# Fitting a minibinder to a glutamine amidotransferase domain

How can one small protein satisfy the backbone of an exposed strand, cover the aromatic rings of a neighboring helix and accommodate acidic side chains nearby? This site on a glutamine amidotransferase domain-containing protein from Bacteriovorax poses all three problems. The structures here are predicted, and the binding outcomes are computed from their interfaces rather than measured.

Target sequence: MLDKILIIDFEDSFTYNIANVLYAHETSVQVLGHREFFSSLYFDELMKSSQKRALILGPGPGHPDEYIHYQEKIKLLMDKKNLFVMGICLGHQLMGKIAGRRVDYSRHQVHGQSELIEFKGRKIPVQRYNSLSVWEKEKEVDIQEFPRGVSYQFHPESIGTADNDIFFKDLLVFLE

Starting binder, 71 residues: RKKRHKITLIGSLEKAVDFLRHFGFDVSLEEAKDVLEDAEDNEKEVKAKDKDGEERAKIKKKNGRYLAIIE

This is the structural model for those sequences.
């Protein structure tokens, strides 16, 4: 039985920090491994559901090409009208590739550094752990917007990210 | 209307224990195995206390998998 928010774990314990942020907002969440979700009845159950739900494609090691065999299923999830899809780090890169963007080495490869990003008219310190980026021409794309979704290259769930709430607001509003 | 909220992880027993320990709950894989490996679905639970002594987490067996639940 599926919860309102599902978080897909790509073998990275930072996934649990995502659950913690949402739990702090009095929201129930469910964590599932990527193999379990994509090769089991959970994917089918989500696709049949008429309830508003959210799916978070979490962080993970390695290159998004390692997971591109999920591409058809992720496209179906992103097109589902009662589903909000969020990507974080690896999930951001997967969604970018599926949307036709290039994933390649970052201009500056960063492992655990805080940076200021502009988001919704504010400058917010965020944590980065990426050696790969989503690119549009010569620009790194740190935030991707979709009809019912959003993705972030940085880690809004990290303790080093100030004001975590702003990055999950659209997801929570969608579930209202 | 406030609803009860929770975090649930579904996976192997090892994953379930690791998940609870990540959040600071006092539980070991050995203890969880002793209680749950031979149990039927929904028959037994392993309850776990946080660092303040509150019993806010449990592991149970269901459908050949393990659910770790924090409330």
């Amino acid at each position: 039985m599926l919860d309102k928010i599902l978080i897909i774990d790509f073998e990275d314990s930072f996934t649990y920090n995502i659950a913690n942020v949402l739990y702090a907002h009095e929201t129930s969440v469910q964590v599932l491994g990527h193999r379990e979700f994509f090769s089991s009845l959970y994917f089918d159950e989500l696709m049949k559901s008429s309830q508003k739900r959210a799916l978070i494609l979490g962080p993970g090691p390695g290159h998004p090409d390692e997971y591109i065999h999920y591409q058809e299923k992720i496209k179906l999830l992103m097109d589902k009208k009662n589903l909000f899809v969020m990507g974080i780090c690896l999930g951001h890169q997967l969604m970018g590739k599926i949307a036709g963007r290039r994933v390649d080495y970052s201009r500056h490869q960063v492992h655990g550094q805080s940076e200021l990003i502009e988001f919704k008219g504010r400058k917010i310190p965020v944590q980065r752990y990426n050696s790969l980026s989503v690119w549009e021409k010569e620009k790194e794309v740190d935030i991707q917007e979709f009809p019912r979704g959003v993705s972030y290259q940085f880690h809004p769930e990290s303790i080093g990210t100030a004001d975590n709430d702003i990055f999950f607001k659209d997801l929570l509003v969608f579930l209202e | 209307r406030k609803k009860r909220h929770k975090i649930t992880l579904i996976g192997s027993l090892e994953k379930a224990v690791d998940f609870l320990r990540h959040f600071g709950f006092d539980v070991s894989l050995e203890e969880a195995k002793d209680v749950l490996e031979d149990a039927e679905d929904n028959e037994k639970e392993v309850k776990a206390k946080d660092k303040d002594g509150e019993e806010r987490a449990k592991i149970k067996k269901k459908n050949g998998r393990y659910l770790a639940i924090i409330e």

The binder's first strand pairs with target V29 and V31, while its first helix lies against target Y16. Each candidate is made from the current lead and compared with it.

## The strand and the periphery

Candidate 1. Binder D52 sits in a loop with no steady target contact. What does D52N do?

Prediction: Computed binding is essentially unchanged, and the lead stays. N52 also lacks a steady partner, so this charge probably matters little.

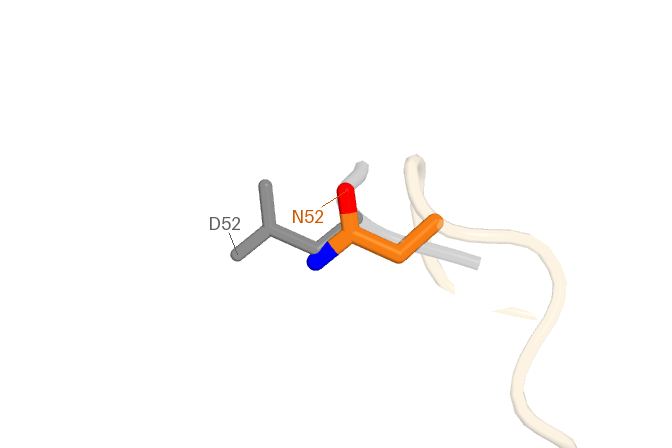
D52N, with no target residue near enough to draw; close-ups show old side chains in gray, new ones in orange and target residues in blue. The close-ups each come from a single predicted structure, whose polar contacts are dashed; the text goes by what most predictions agree on, which may be fewer bonds.

Candidate 2. In the binder's opening loop, K2 has no steady contact, R4 grazes target S28, and K6 hydrogen-bonds through its backbone to target S28 and V29. Strand residue I7 rests against target A19, Y23 and V29. What follows from K2Y, R4N, K6D and I7L?

Prediction: The candidate is predicted to bind more weakly. It docks differently, with Y2 against target F14 and Y129, D6 at target I159 and L7 at target N17. No single change can be blamed.

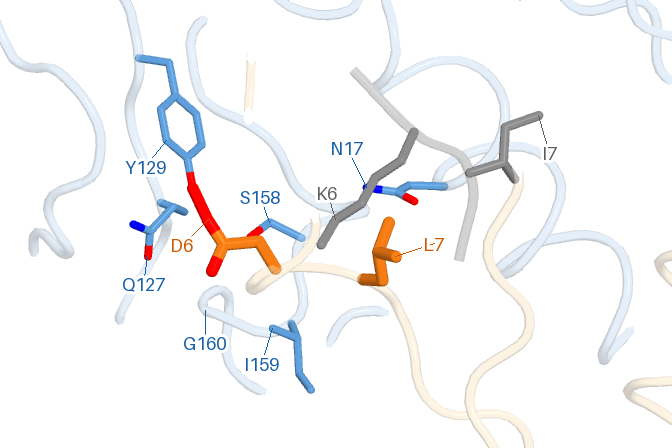
K6D and I7L near target N17, Y129 and I159, with the old binder laid onto the new pose.

Candidate 3. Binder R65, on the fourth strand, forms a salt bridge with target E36, and terminal E71 brushes target Y23. How do R65E and E71L fare?

Prediction: The calculation strongly disfavors them and finds no reliable placement. Repulsion between E65 and target E36 is plausible, though E71L may contribute.

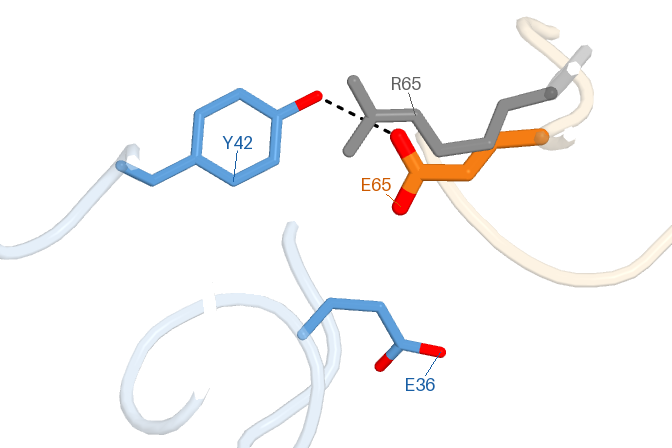
R65E beside target E36 and Y42.

Candidate 4. Binder loop residue H5 lies against target Y23, E26 and T27. What does H5P do?

Prediction: The modelled interface improves, and this becomes the current lead. Proline touches the same residues, so its ring may help by restraining the backbone just before the strand.

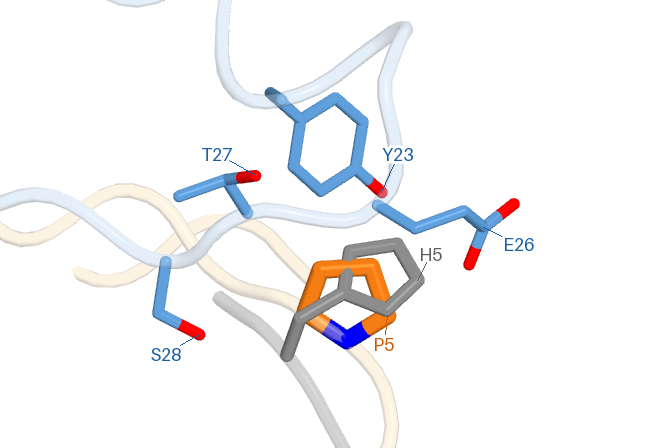
H5P among target Y23, E26, T27 and S28.

## Around target Y16

Candidate 5. Binder K15, on the first helix, forms a salt bridge with target D9. How does K15R compare?

Prediction: Computed binding goes down sharply. R15 keeps the bridge and adds a hydrogen bond to target Y16, while binder E71 loses a backbone hydrogen bond to target Y23. These contacts do not explain so large a drop.

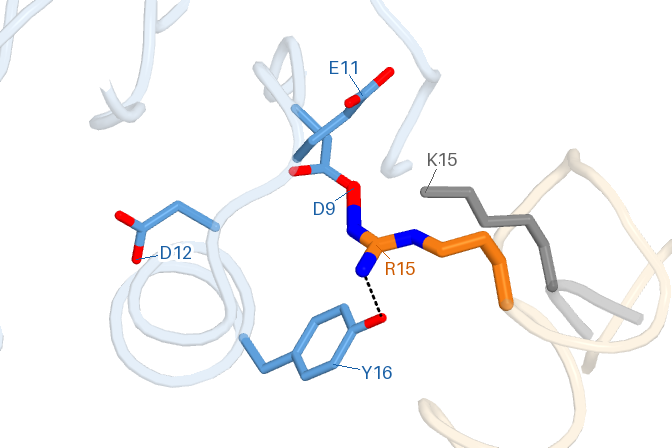
K15R near target D9, E11, D12 and Y16.

Candidate 6. Binder strand residue L9 contacts target Y16 and V31, while loop residue S12 has no steady partner. What about L9V with S12P?

Prediction: The pair is favored by the calculation and carried forward, although binder R65 loses its salt bridge. V9 keeps both contacts and P12 gains none. Valine's preference for strands or proline's rigidity could be responsible.

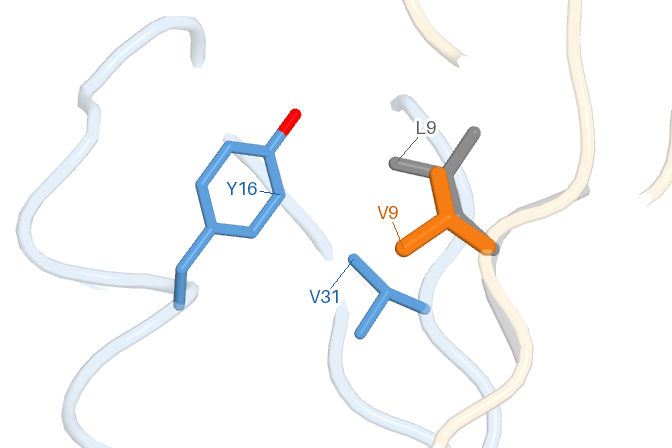
L9V beside target Y16 and V31.

Candidate 7. On the binder's first helix, R21 has no steady contact, while H22 touches target Y16 and hydrogen-bonds to target N17. What do R21K and H22Y do?

Prediction: This candidate is predicted to bind more tightly and takes the lead. Y22 keeps the hydrogen bond and lies against target S13, Y16 and N17, and the binder's R65 bridge returns. The larger ring is the likelier cause, but it is not tested alone.

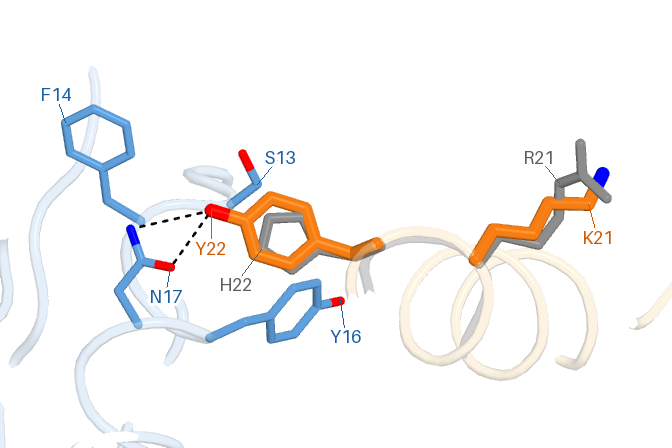
H22Y and R21K with target S13, F14, Y16 and N17.

## Along the paired strand

Candidate 8. Binder P5 touches target Y23, E26 and T27. Binder I10 pairs with the backbone of target V31 and contacts target L32 and Y42. What follows from P5L and I10E?

Prediction: The modelled interface deteriorates badly. The binder shifts, L5 meets target Y23 and V29, and E10 lies near target E36. Charge repulsion, lost hydrophobic contact and a looser loop may all contribute.

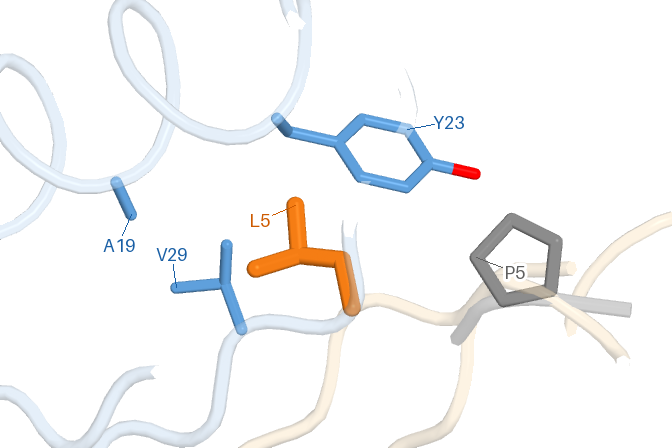
P5L near target A19, Y23 and V29, with the old binder laid onto the new pose.

Candidate 9. The backbone of binder K6 bonds to target S28 and V29, and helix residue F23 leans on target Y16 and N20. How do K6I and F23H fare?

Prediction: Computed binding goes down steeply. No dependable docking emerges, so contacts cannot show which change is responsible.

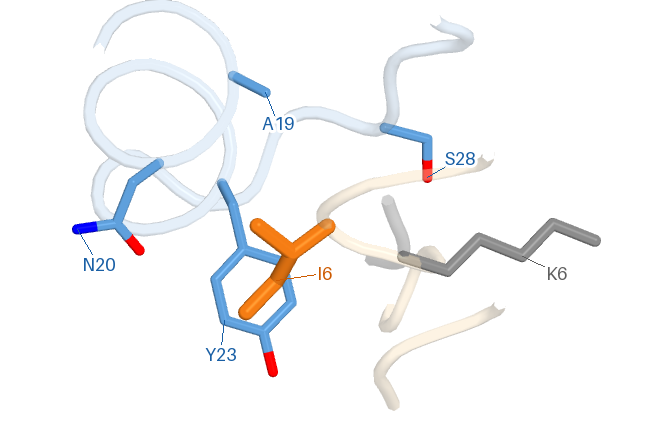
K6I near target A19, N20, Y23 and S28, with the variant laid onto the earlier pose.

Candidate 10. Binder V9 touches target Y16 and V31. What does V9Y do?

Prediction: The candidate is predicted to bind much more weakly. Y9 keeps target V31 but loses target Y16, and binder I7 loses target V29. Although binder I10 gains a backbone bond to target G33, the ring seems to fit poorly in these surroundings.

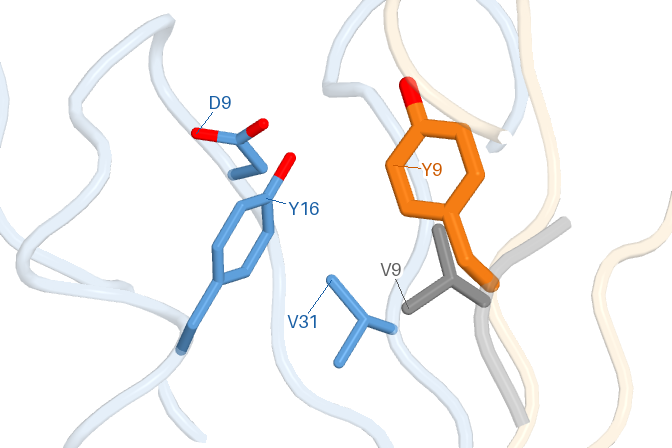
V9Y among target D9, Y16 and V31.

Candidate 11. Binder T8 pairs with the backbone of target V29 and V31. How does T8S compare?

Prediction: It is strongly disfavored by the calculation. The pairing survives, but binder V9, I10 and Y22 lose contact with target Y16, L32 and S13, respectively. Threonine's branched side chain probably helps hold the strand in shape.

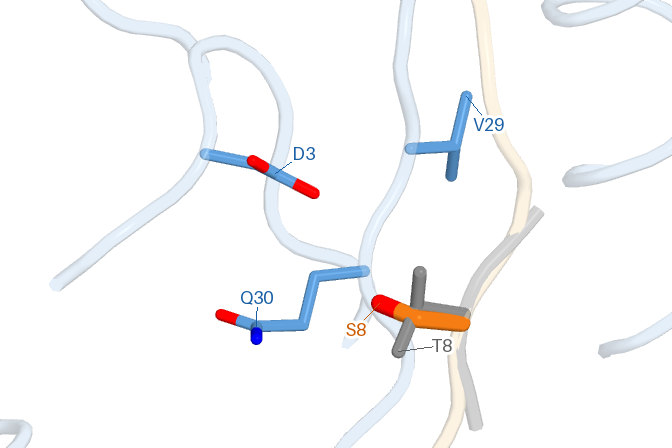
T8S near target D3, V29 and Q30.

## The acidic patch

Candidate 12. Binder V9 touches target Y16 and V31, K15 bridges to target D9, helix residue D18 has no steady partner, and R65 bridges to target E36. What do V9Y, K15R, D18A and R65S do together?

Prediction: Computed binding goes up, and all four changes are kept. Y9 hydrogen-bonds to target D9 and touches both target Y16 and V31. R15 bridges to target D9, contacts target E11, and hydrogen-bonds to target Y16 and the backbone of target D12. A18 grazes target Y16, and S65 hydrogen-bonds to target E36.

V9Y and K15R were each disfavored alone, so context matters. They may position one another, or removing the binder's D18 charge may free R15 to face the target.

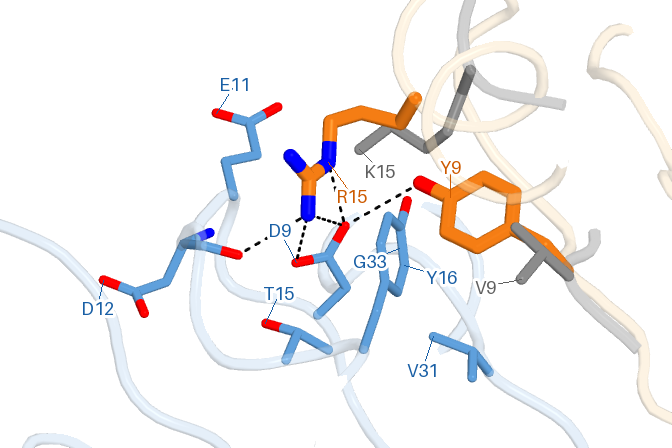
K15R and V9Y with target D9, E11, D12, Y16 and V31.

Candidate 13. Binder R4 brushes target Y23, while R15 engages target D9, E11, D12 and Y16. What about R4E with R15F?

Prediction: The calculation heavily disfavors the pair and yields no trustworthy pose. Phenylalanine cannot replace arginine's charge or side-chain hydrogen bonds, a likely cause, though R4E may add to the loss.

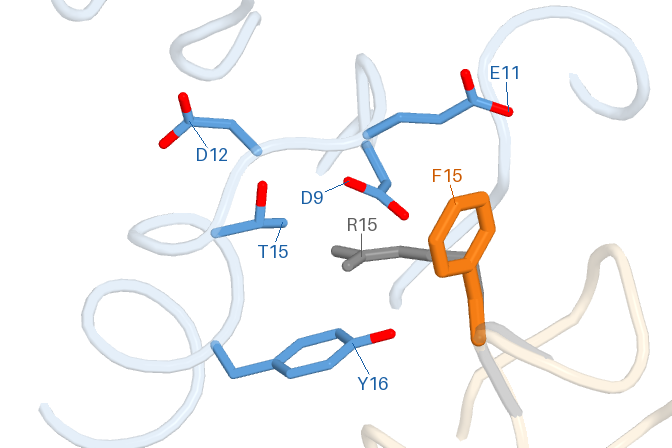
R15F near target D9, E11, D12 and Y16, with the variant laid onto the earlier pose.

## Between the target's helix and strand

Candidate 14. Binder I7 rests against target A19, Y23 and V29. What does I7F do?

Prediction: Computed binding stays about level, so the lead keeps I7. F7 reaches the same residues, suggesting room for either hydrophobic shape, though binder R15 loses a hydrogen bond to target Y16.

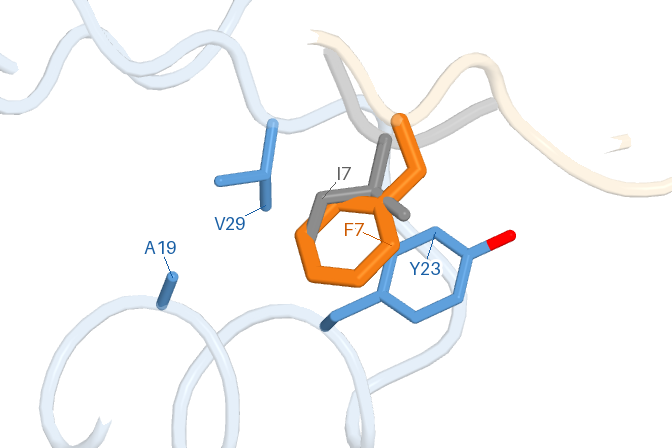
I7F against target A19, Y23 and V29.

Candidate 15. Binder P5 contacts target Y23, E26, T27 and S28, and F23 touches target N20. How do P5A and F23H fare?

Prediction: The modelled interface deteriorates greatly. A5 loses target S28 and a backbone hydrogen bond to target Y23, while H23 hydrogen-bonds to target N20. A more flexible loop or reduced nonpolar packing could be the reason.

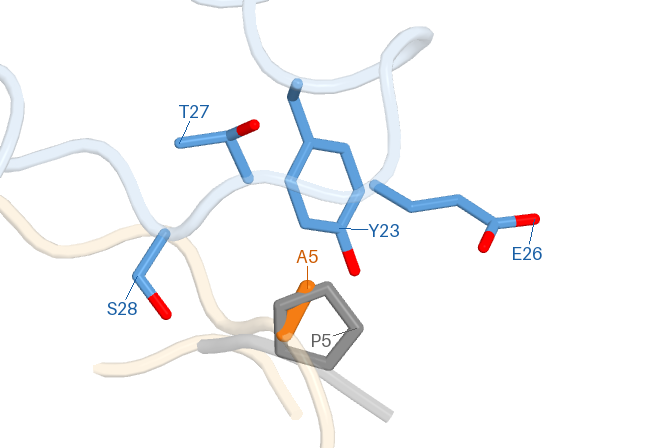
P5A beside target Y23, E26, T27 and S28.

Candidate 16. Binder R4 grazes target Y23, T8 pairs with target V29 and V31, P12 skims target E11 and E36, and F23 touches target N20. What follows from R4M, T8Y, P12R and F23Q?

Prediction: The candidate is predicted to bind far more weakly. M4 has no steady contact, Y8 hydrogen-bonds to target D3, and Q23 to target N20. R12 bridges to target E11 but approaches the like charge of target R35. Backbone pairing with target V29 disappears, which may outweigh the new bonds.

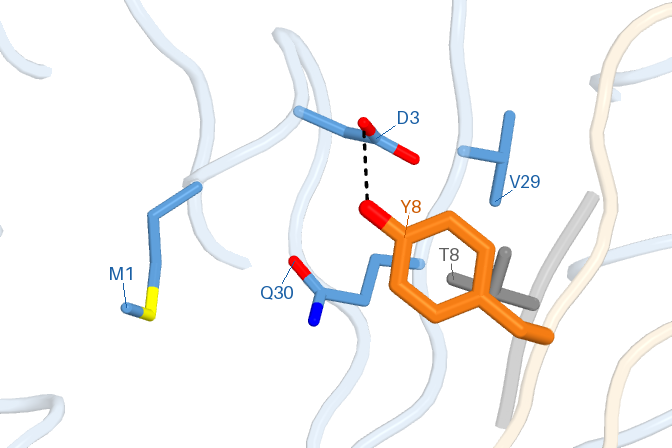
T8Y near target M1, D3, V29 and Q30.

Candidate 17. Binder Y9 hydrogen-bonds to target D9 and touches target Y16 and V31. How does Y9W compare?

Prediction: Computed binding goes down markedly. W9 touches target D9 and V31 without the hydrogen bond, and neither it nor binder R15 packs against target Y16. The bulkier ring probably disrupts their shared fit.

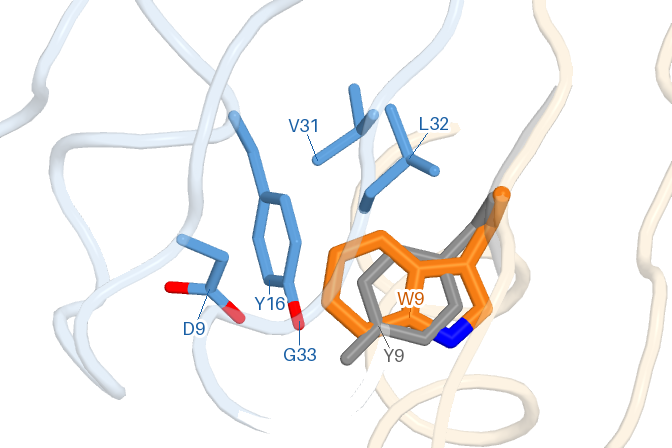
Y9W among target D9, Y16, V31, L32 and G33.

## The whole interface

Candidate 12 is the best design overall, with a confidently modelled interface and far better predicted binding than the start. It carries H5P, L9Y, S12P, K15R, D18A, R21K, H22Y and R65S.

Final sequence: RKKRPKITYIGPLERAVAFLKYFGFDVSLEEAKDVLEDAEDNEKEVKAKDKDGEERAKIKKKNGSYLAIIE

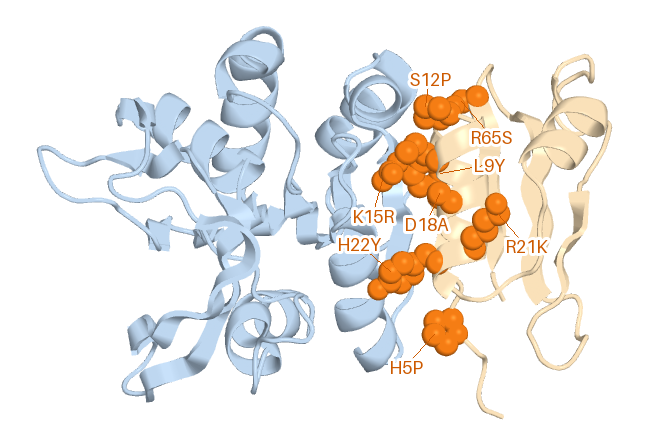
The final complex, with the target pale blue, the binder pale orange and side chains that differ from the start as orange spheres.

The predictions favor a binder whose backbone at positions 6, 8 and 10 pairs with target V29, V31 and G33. Along this stretch they favor proline at 5 and threonine at 8, accept isoleucine or phenylalanine at 7, and retain hydrophobic I10 against target Y42. Aromatic binder residues F19, Y22 and F23 cover the target helix around Y16, N17 and N20. Binder Y9 and R15 supply a hydroxyl and a positive charge to target D9, but are favored only as a set with A18 and S65.

The calculations argue against serine at binder position 8, and against rings at 9 that lose contact with target Y16. Acids near target E36, polar residues at binder position 23 and phenylalanine at 15 also look unfavorable, though each appears only alongside other changes.